Student: A tyrosine, the second of an adjacent pair on a helix, stands out at this site on the TnpV protein from Bacillota.

The target is: MTDTLFEQLGGTYTQTGDYLLPDLSLPAEKDNRPIGIWGQRRLRHLKQYHKAIYYNLLTSGKLHSHLADVEEQAQDLFYRLVKEYAEKEGITEQLKSTDQMKWVGKMSAIRNAATEIINRELIYT

The starting minibinder, which receives the replacements, is: MKKIYIPPEDLKVFIAFIYVAQIENNKEYQKIVKKLYEILISLIKKGIPPEELKEEFYKKVEKELKKDKKFDELYEIFKLFQ

Predicted structure:
């Protein structure tokens, strides 16, 4: 069994004269999950520091699904960590309404801490 | 008159470019991929035989990628498949 990269990506053809040529964009029906900030960071890290893994994922047609997996895992972890840290520090919606600047400062620090964990655990591995 | 099917394996480097340009949502990569596609169509209209089309197309691909350092990543991918 050999799946070409094009077939793995769900590629289609358009007839041009007597030829069938691959389309310039790939259909969304295969893995079409969005790649956000976390996935983009993972991509940059792979290209800079793990070129062998990057090229393997590219040539096997698994690059997008890997980046989308990382994006989803990072988003889930970020949400969970921010919620957990805010609860541990007693940061409430009441604080937001009574002292917004303090709330912003505390939440910014929490988001930074969560980001450091995500970078270490999911992005820069 | 029979349809001429270009095997995806013959164009797999170009298909990898399409994939990378789409994943990165890179406007410059999208532009060069479109230009390369137009070059492929031009070669077909000139009557380049199907058995020579891959080689002639990839000669032009290499020329275009060498013109600008911003395409160095695509050039690395191109060389990987040679």
């Amino acid at each position: 069994m050999t799946d070409t990269l094009f077939e793995q990506l769900g590629g289609t053809y358009t007839q041009t004269g007597d030829y069938l040529l691959p389309d310039l964009s790939l259909p969304a029906e295969k893995d079409n999950r969005p790649i956000g900030i976390w996935g983009q960071r993972r991509l940059r890290h792979l290209k800079q520091y793990h070129k062998a893994i990057y090229y393997n994922l590219l040539t096997s047609g698994k690059l997008h699904s890997h980046l989308a997996d990382v994006e989803e895992q990072a988003q889930d972890l970020f949400y969970r960590l921010v919620k957990e840290y805010a609860e541990k520090e007693g940061i409430t919606e009441q604080l937001k309404s009574t002292d917004q600047m303090k709330w912003v400062g505390k939440m910014s620090a929490i988001r930074n801490a969560a980001t450091e964990i995500i970078n270490r655990e999911l992005i820069y591995t | 008159m029979k349809k001429i099917y270009i095997p995806p394996e013959d164009l797999k480097v170009f298909i990898a470019f399409i994939y990378v340009a789409q994943i990165e949502n890179n406007k410059e990569y999208q532009k060069i991929v479109k230009k390369l596609y137009e070059i492929l169509i031009s070669l077909i209209k000139k009557g380049i035989p199907p058995e020579e089309l891959k080689e002639e197309f990839y000669k032009k691909v290499e020329k275009e990628l060498k013109k600008d350092k911003k395409f160095d990543e695509l050039y690395e991918i191109f060389k990987l498949f040679q």

How should I read the results?

Tutor: Structures and outcomes alike are computed, so binding here means predicted interface quality, untested by experiment. Each mutant is made from and compared with the incumbent, the best design so far.

Student: What does arginine in place of Tyr19 do?

Tutor: Computed binding goes up, making this the incumbent. The starting design has no reliable placement, whereas Arg19, on binder helix 1, lies against target Leu26 and Leu58 and hydrogen-bonds to the Pro27 backbone. Its long stem and polar tip plausibly suit that mixed surface.

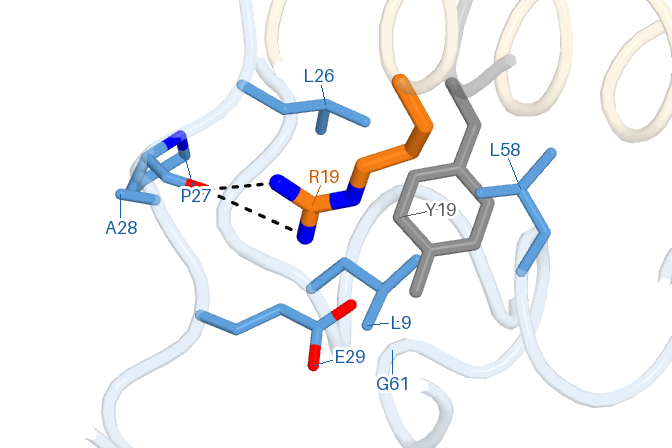
Arginine (orange) in place of Tyr19 (gray), with target residues in blue, including Leu26, Pro27 and Leu58. Only one of the repeated predictions is pictured each time, with dashes for its possible hydrogen bonds; only those that persist from model to model count as bonds in the text.

Student: And phenylalanine in place of Ile15, with arginine in place of Ile41?

Tutor: Computed binding goes down sharply, with no dependable pose. Ile15 on helix 1 nestles among target Leu5, Phe6, Leu9, Leu26 and Thr59, while Ile41 on helix 2 meets target Leu21. Either added bulk or charge could upset these greasy contacts.

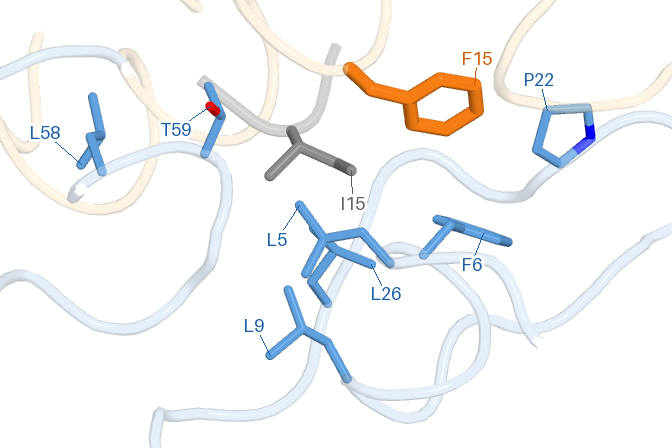
Phenylalanine in place of Ile15, with target Leu5, Phe6, Leu9 and Leu26.

Student: Proline in place of Tyr5, and tyrosine in place of Leu11?

Tutor: Computed binding goes up, and both are kept. Loop position 5 trades target Tyr19 and Leu21 for a brush with Tyr13, and position 11 loses target Pro22. Those losses don't explain the gain, though binder Lys2's new backbone hydrogen bond with target Leu20 may contribute.

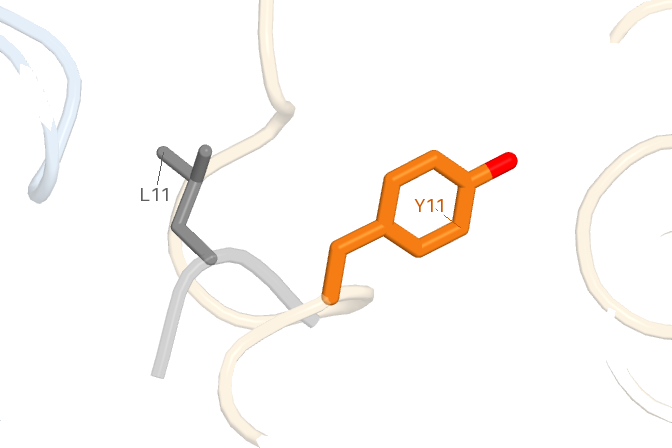
Tyrosine in place of Leu11, with the old binder laid onto the new pose.

Student: What about tryptophan in place of Ile6 and methionine in place of Gln22?

Tutor: Down goes computed binding, a long way, leaving the placement uncertain. In the incumbent, loop residue Ile6 touches target Phe6, and Gln22 on helix 1 hydrogen-bonds to the target's Leu26 backbone. Methionine cannot donate that bond, and tryptophan may be too large.

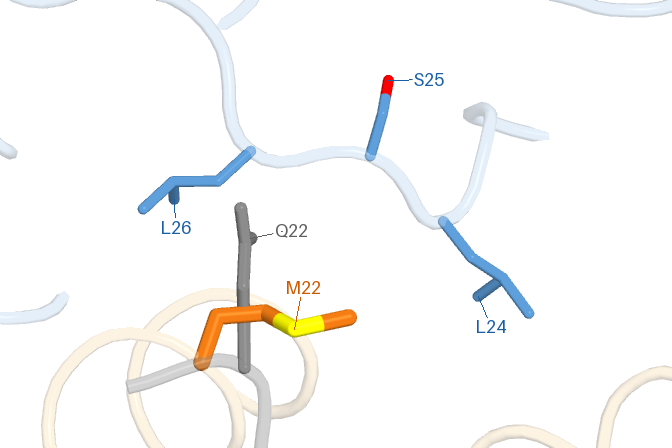
Methionine in place of Gln22, with target Leu24, Ser25 and Leu26.

Student: Aspartate in place of both Arg19 and Phe81?

Tutor: Computed binding goes down steeply, and no convincing complex emerges. Aspartate lacks arginine's reach and its hydrogen donors for the target's Pro27 backbone. It also removes the helix 4 ring that rests on target Tyr55 and Asn56. Either loss could matter.

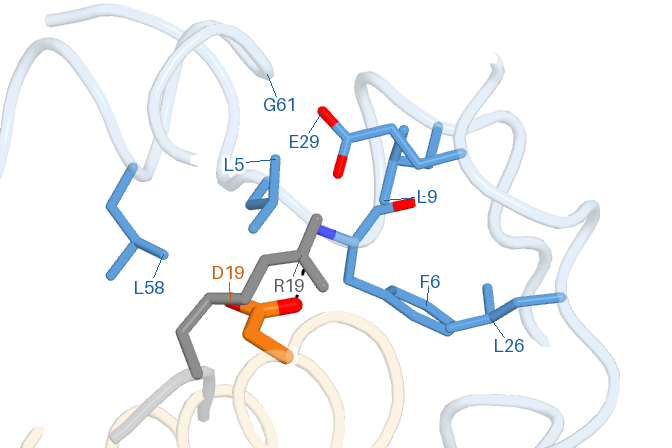
Aspartate in place of Arg19, with target Leu26, Glu29 and Leu58.

Student: Glutamate in place of Lys2, with aspartate in place of Arg19?

Tutor: Again computed binding goes far down, without a settled pose. Lys2 pairs its backbone with target Asp18 and Leu20, so glutamate might be repelled by that aspartate. The recurring Arg19 replacement is suspect too, but neither mutant isolates it.

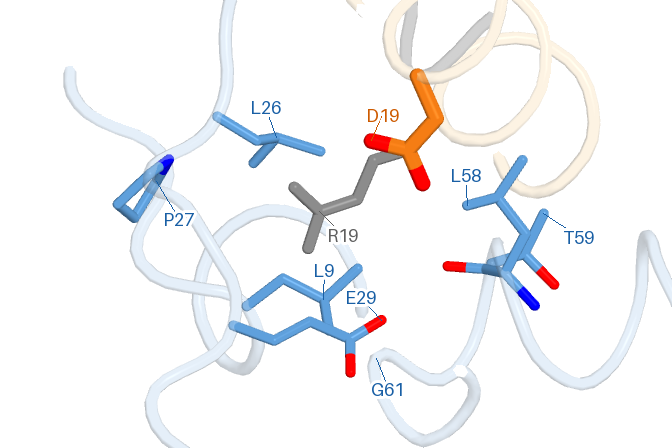
Aspartate in place of Arg19, laid onto the earlier pose, with target Leu26, Pro27 and Leu58.

Student: How about glycine in place of Met1 and isoleucine in place of Phe17?

Tutor: Computed binding goes down heavily, and the docking becomes unclear. Glycine removes the side chain lying on target Gln15 and Leu20. Phe17, on helix 1, has no consistent target contact, so any effect there may involve the binder's own fold.

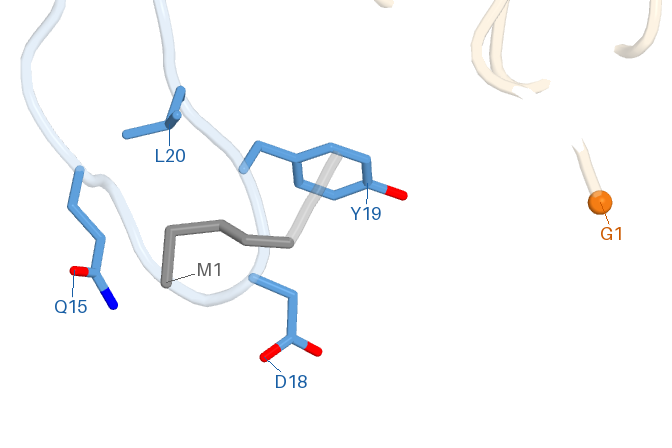
Glycine in place of Met1, laid onto the earlier pose, with target Gln15 and Leu20.

Student: Phenylalanine in place of Ile23, and asparagine in place of Phe81?

Tutor: Computed binding goes down. Position 23 on helix 1 exchanges target Leu58 for Leu43 and Leu63. Asn81 only grazes target Tyr55, which also loses its hydrogen bond from binder Glu73. A loosened helix 4 may outweigh whatever the new ring offers.

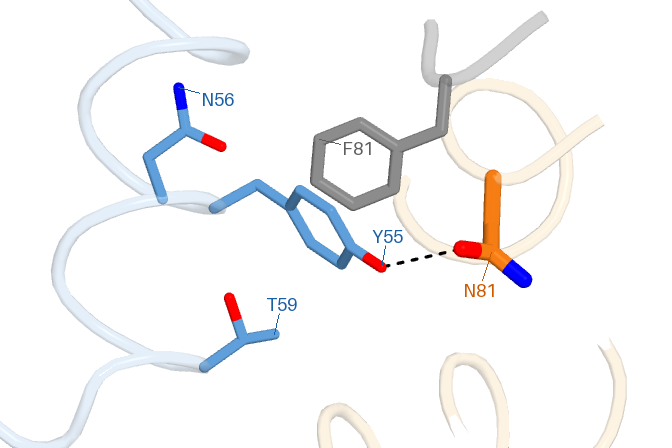
Asparagine in place of Phe81, with target Tyr55, Asn56 and Thr59.

Student: Glutamine in place of Ala16, plus valine in place of Leu80?

Tutor: This sends computed binding far down, with no trustworthy pose. Ala16 on helix 1 just reaches target Thr59 and may have little room to grow. Leu80 on helix 4 leans on target Lys51 and Tyr55, which the shorter valine might miss.

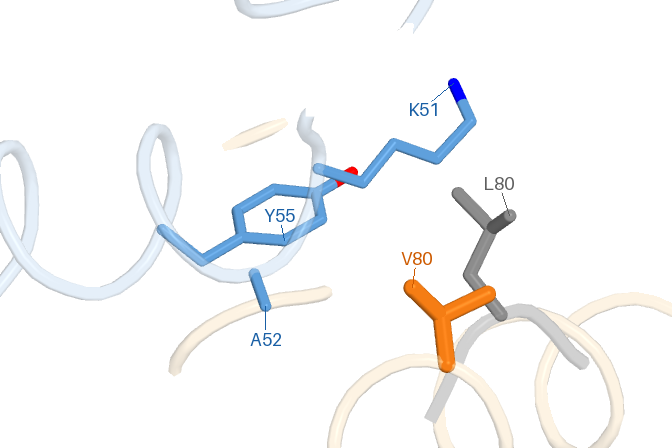
Valine in place of Leu80, with target Lys51, Ala52 and Tyr55.

Student: What follows from histidine in place of Ile6 and glutamine in place of Lys12?

Tutor: Computed binding goes down greatly, and the placement is unresolved. Histidine is probably a poorer hydrophobic partner for target Phe6. Lys12 on helix 1 only skims target Leu5, Asn56 and Thr59, but its replacement may share the blame.

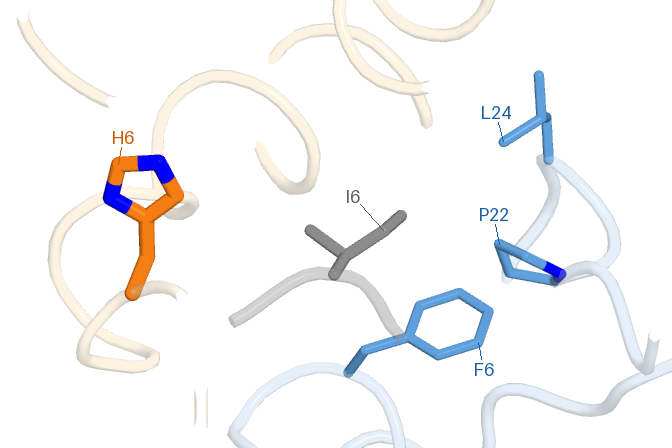
Histidine in place of Ile6, laid onto the earlier pose, with target Phe6, Pro22 and Leu24.

Student: Leucine in place of Ala16, and lysine in place of Glu73?

Tutor: Computed binding goes down sharply, leaving no reliable pose. Leucine could crowd target Thr59, while the charge reversal on helix 4 removes the carboxylate that hydrogen-bonds to target Tyr55.

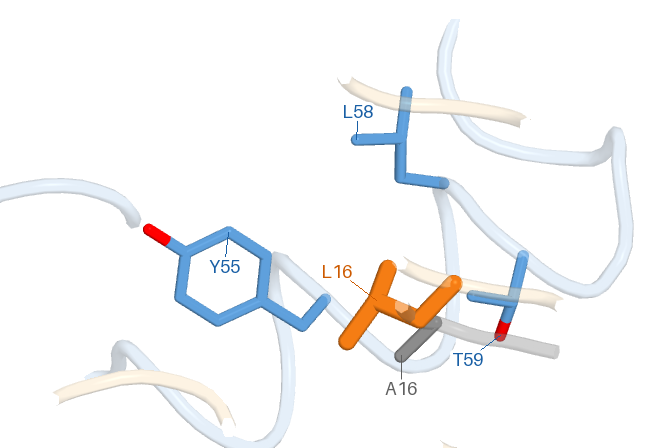
Leucine in place of Ala16, with target Tyr55, Leu58 and Thr59.

Student: Asparagine in place of Lys3, with serine in place of Ile15?

Tutor: Computed binding goes a long way down, and the complex is uncertain. Loop residue Lys3 forms a salt bridge with target Glu7, which neutral asparagine cannot. Serine seems too small and polar for the target's cluster around Leu5, Phe6 and Leu9.

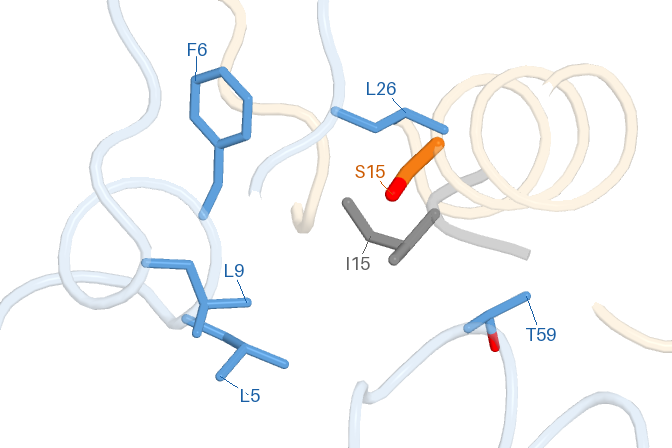
Serine in place of Ile15, with target Leu5, Phe6, Leu9 and Leu26.

Student: And leucine in place of Met1, with threonine in place of Gln22?

Tutor: That takes computed binding steeply down, with no clear docking. Branched leucine may fit target Gln15 and Leu20 less well than flexible methionine, and threonine is probably too short for glutamine's bond to the target's Leu26 backbone.

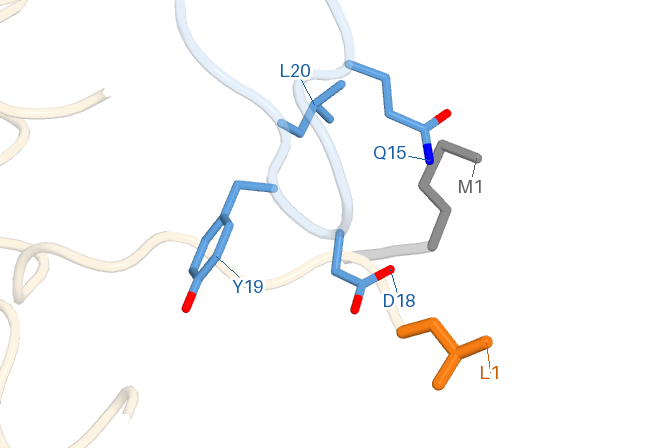
Leucine in place of Met1, with target Gln15 and Leu20.

Student: What does phenylalanine in place of Lys12 do?

Tutor: Computed binding goes down by a wide margin. Like lysine, the ring makes only glancing contacts, here with target Leu5, Tyr55 and Thr59. Elsewhere, binder Met1, Lys3 and Gln22 lose contacts while Lys34 and Tyr37 gain some. The local contacts don't explain so large a drop.

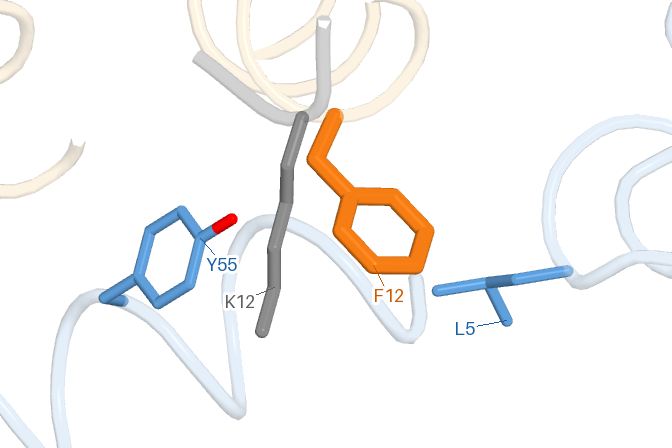
Phenylalanine in place of Lys12, the old binder laid onto the new pose, with target Leu5 and Tyr55.

Student: Glycine in place of Met1, and phenylalanine in place of Tyr37?

Tutor: Computed binding goes far down, without a credible pose. Tyr37 on helix 2 covers target Pro22 and Leu24, and phenylalanine retains its ring. The missing hydroxyl or the loss of Met1's packing could be responsible.

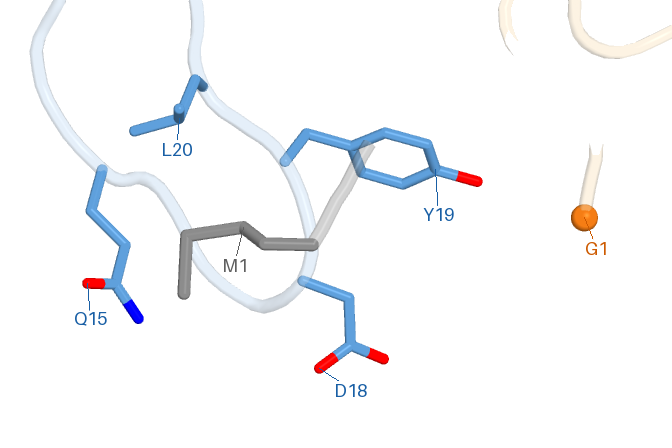
Glycine in place of Met1, laid onto the earlier pose, with target Gln15, Asp18, Tyr19 and Leu20.

Student: Leucine in place of Val20, and phenylalanine in place of Leu80?

Tutor: Computed binding goes up, giving a new incumbent. Position 20 on helix 1 leaves target Tyr55 for light contact with Tyr54 and Leu58. Position 80 keeps target Tyr55 and trades Lys51 for Ala52. Aromatic packing may help, but the pose shifts too, with binder Lys3 taking over backbone pairing from Lys2, so the credit is unclear.

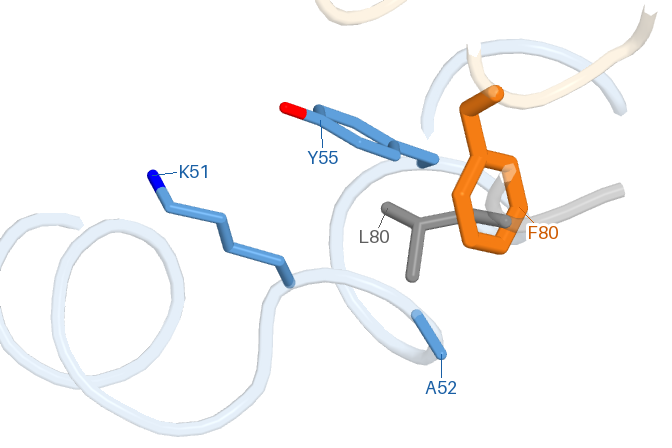
Phenylalanine in place of Leu80, with target Lys51, Ala52 and Tyr55.

Student: How about phenylalanine in place of Ile23 and alanine in place of Ile41?

Tutor: Computed binding goes up greatly, and both carry forward. Where Ile23 meets only target Leu63, the ring reaches Leu43, Leu63, His64 and Leu67. Position 41 hardly engages target Leu21 before or after. Filling that largely hydrophobic pocket is the likelier cause, though it isn't isolated; the earlier Phe23 mutant has a different background and lacks Phe81.

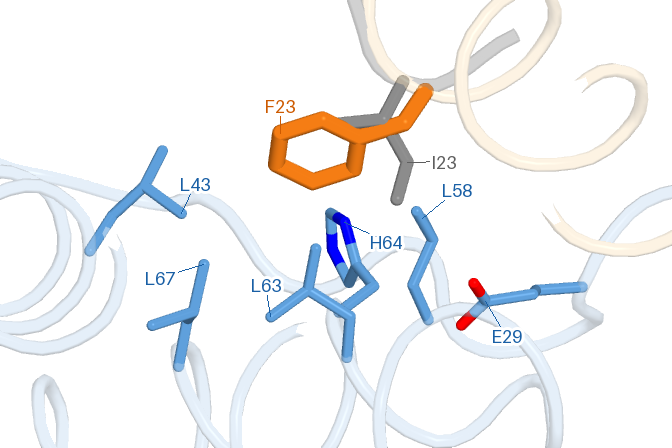
Phenylalanine in place of Ile23, with target Leu43, Leu63, His64 and Leu67.

Student: Leucine in place of Lys3?

Tutor: Computed binding holds about level, so the incumbent stays. Lys3 pairs its backbone with target Asp18 and Leu20 and touches Tyr19, whereas leucine rests on target Tyr13. The new packing may offset what is lost.

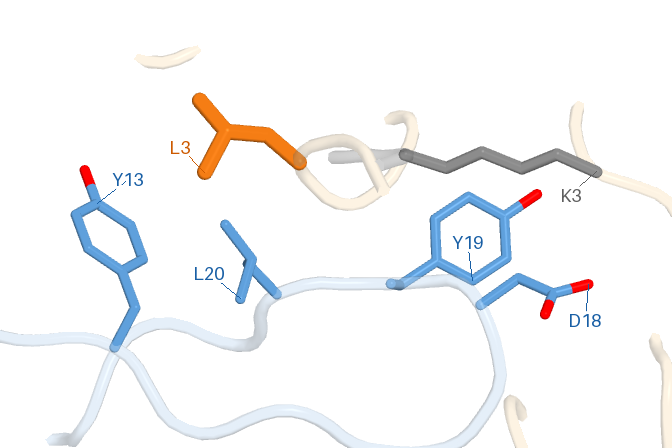
Leucine in place of Lys3, with target Tyr13, Asp18, Tyr19 and Leu20.

Student: Which design is best overall?

Tutor: The one carrying Pro5, Tyr11, Arg19, Leu20, Phe23, Ala41 and Phe80. Its computed binding is far above the start's, and its interface is confidently predicted. Its sequence is: MKKIPIPPEDYKVFIAFIRLAQFENNKEYQKIVKKLYEILASLIKKGIPPEELKEEFYKKVEKELKKDKKFDELYEIFKFFQ

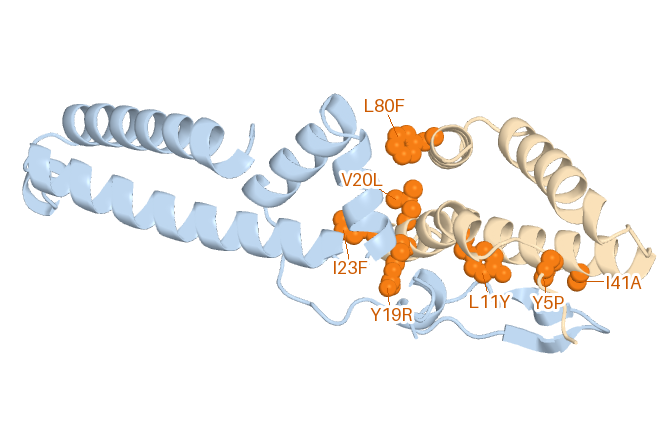
The final complex, with the target pale blue, the binder pale orange and side chains differing from the start as orange spheres.

Student: What does this target want from a binder?

Tutor: The predictions favor hydrophobic packing along helix 1, with Ile15 in the target's cluster around Phe6 and an aromatic ring at 23 between target Leu43 and Leu67. Long hydrogen-bond donors, Arg19 and Gln22, reach the target backbone at Pro27 and Leu26.

On helix 4, they favor rings at 80 and 81 against target Tyr55, that distinctive tyrosine. Nearby, binder Glu24 and Glu73 form salt bridges with target Lys47, and binder Glu76 with target Lys51. The binder's opening loop pairs with the target backbone at Asp18 and Leu20, while binder Tyr37 covers target Leu21, Pro22 and Leu24.

They disfavor phenylalanine at binder position 12. With less certainty, since these come in pairs, they also argue against aspartate at 19, larger residues at 16, small polar residues at 81, and replacing Met1, Ile6, Ile15 or Gln22.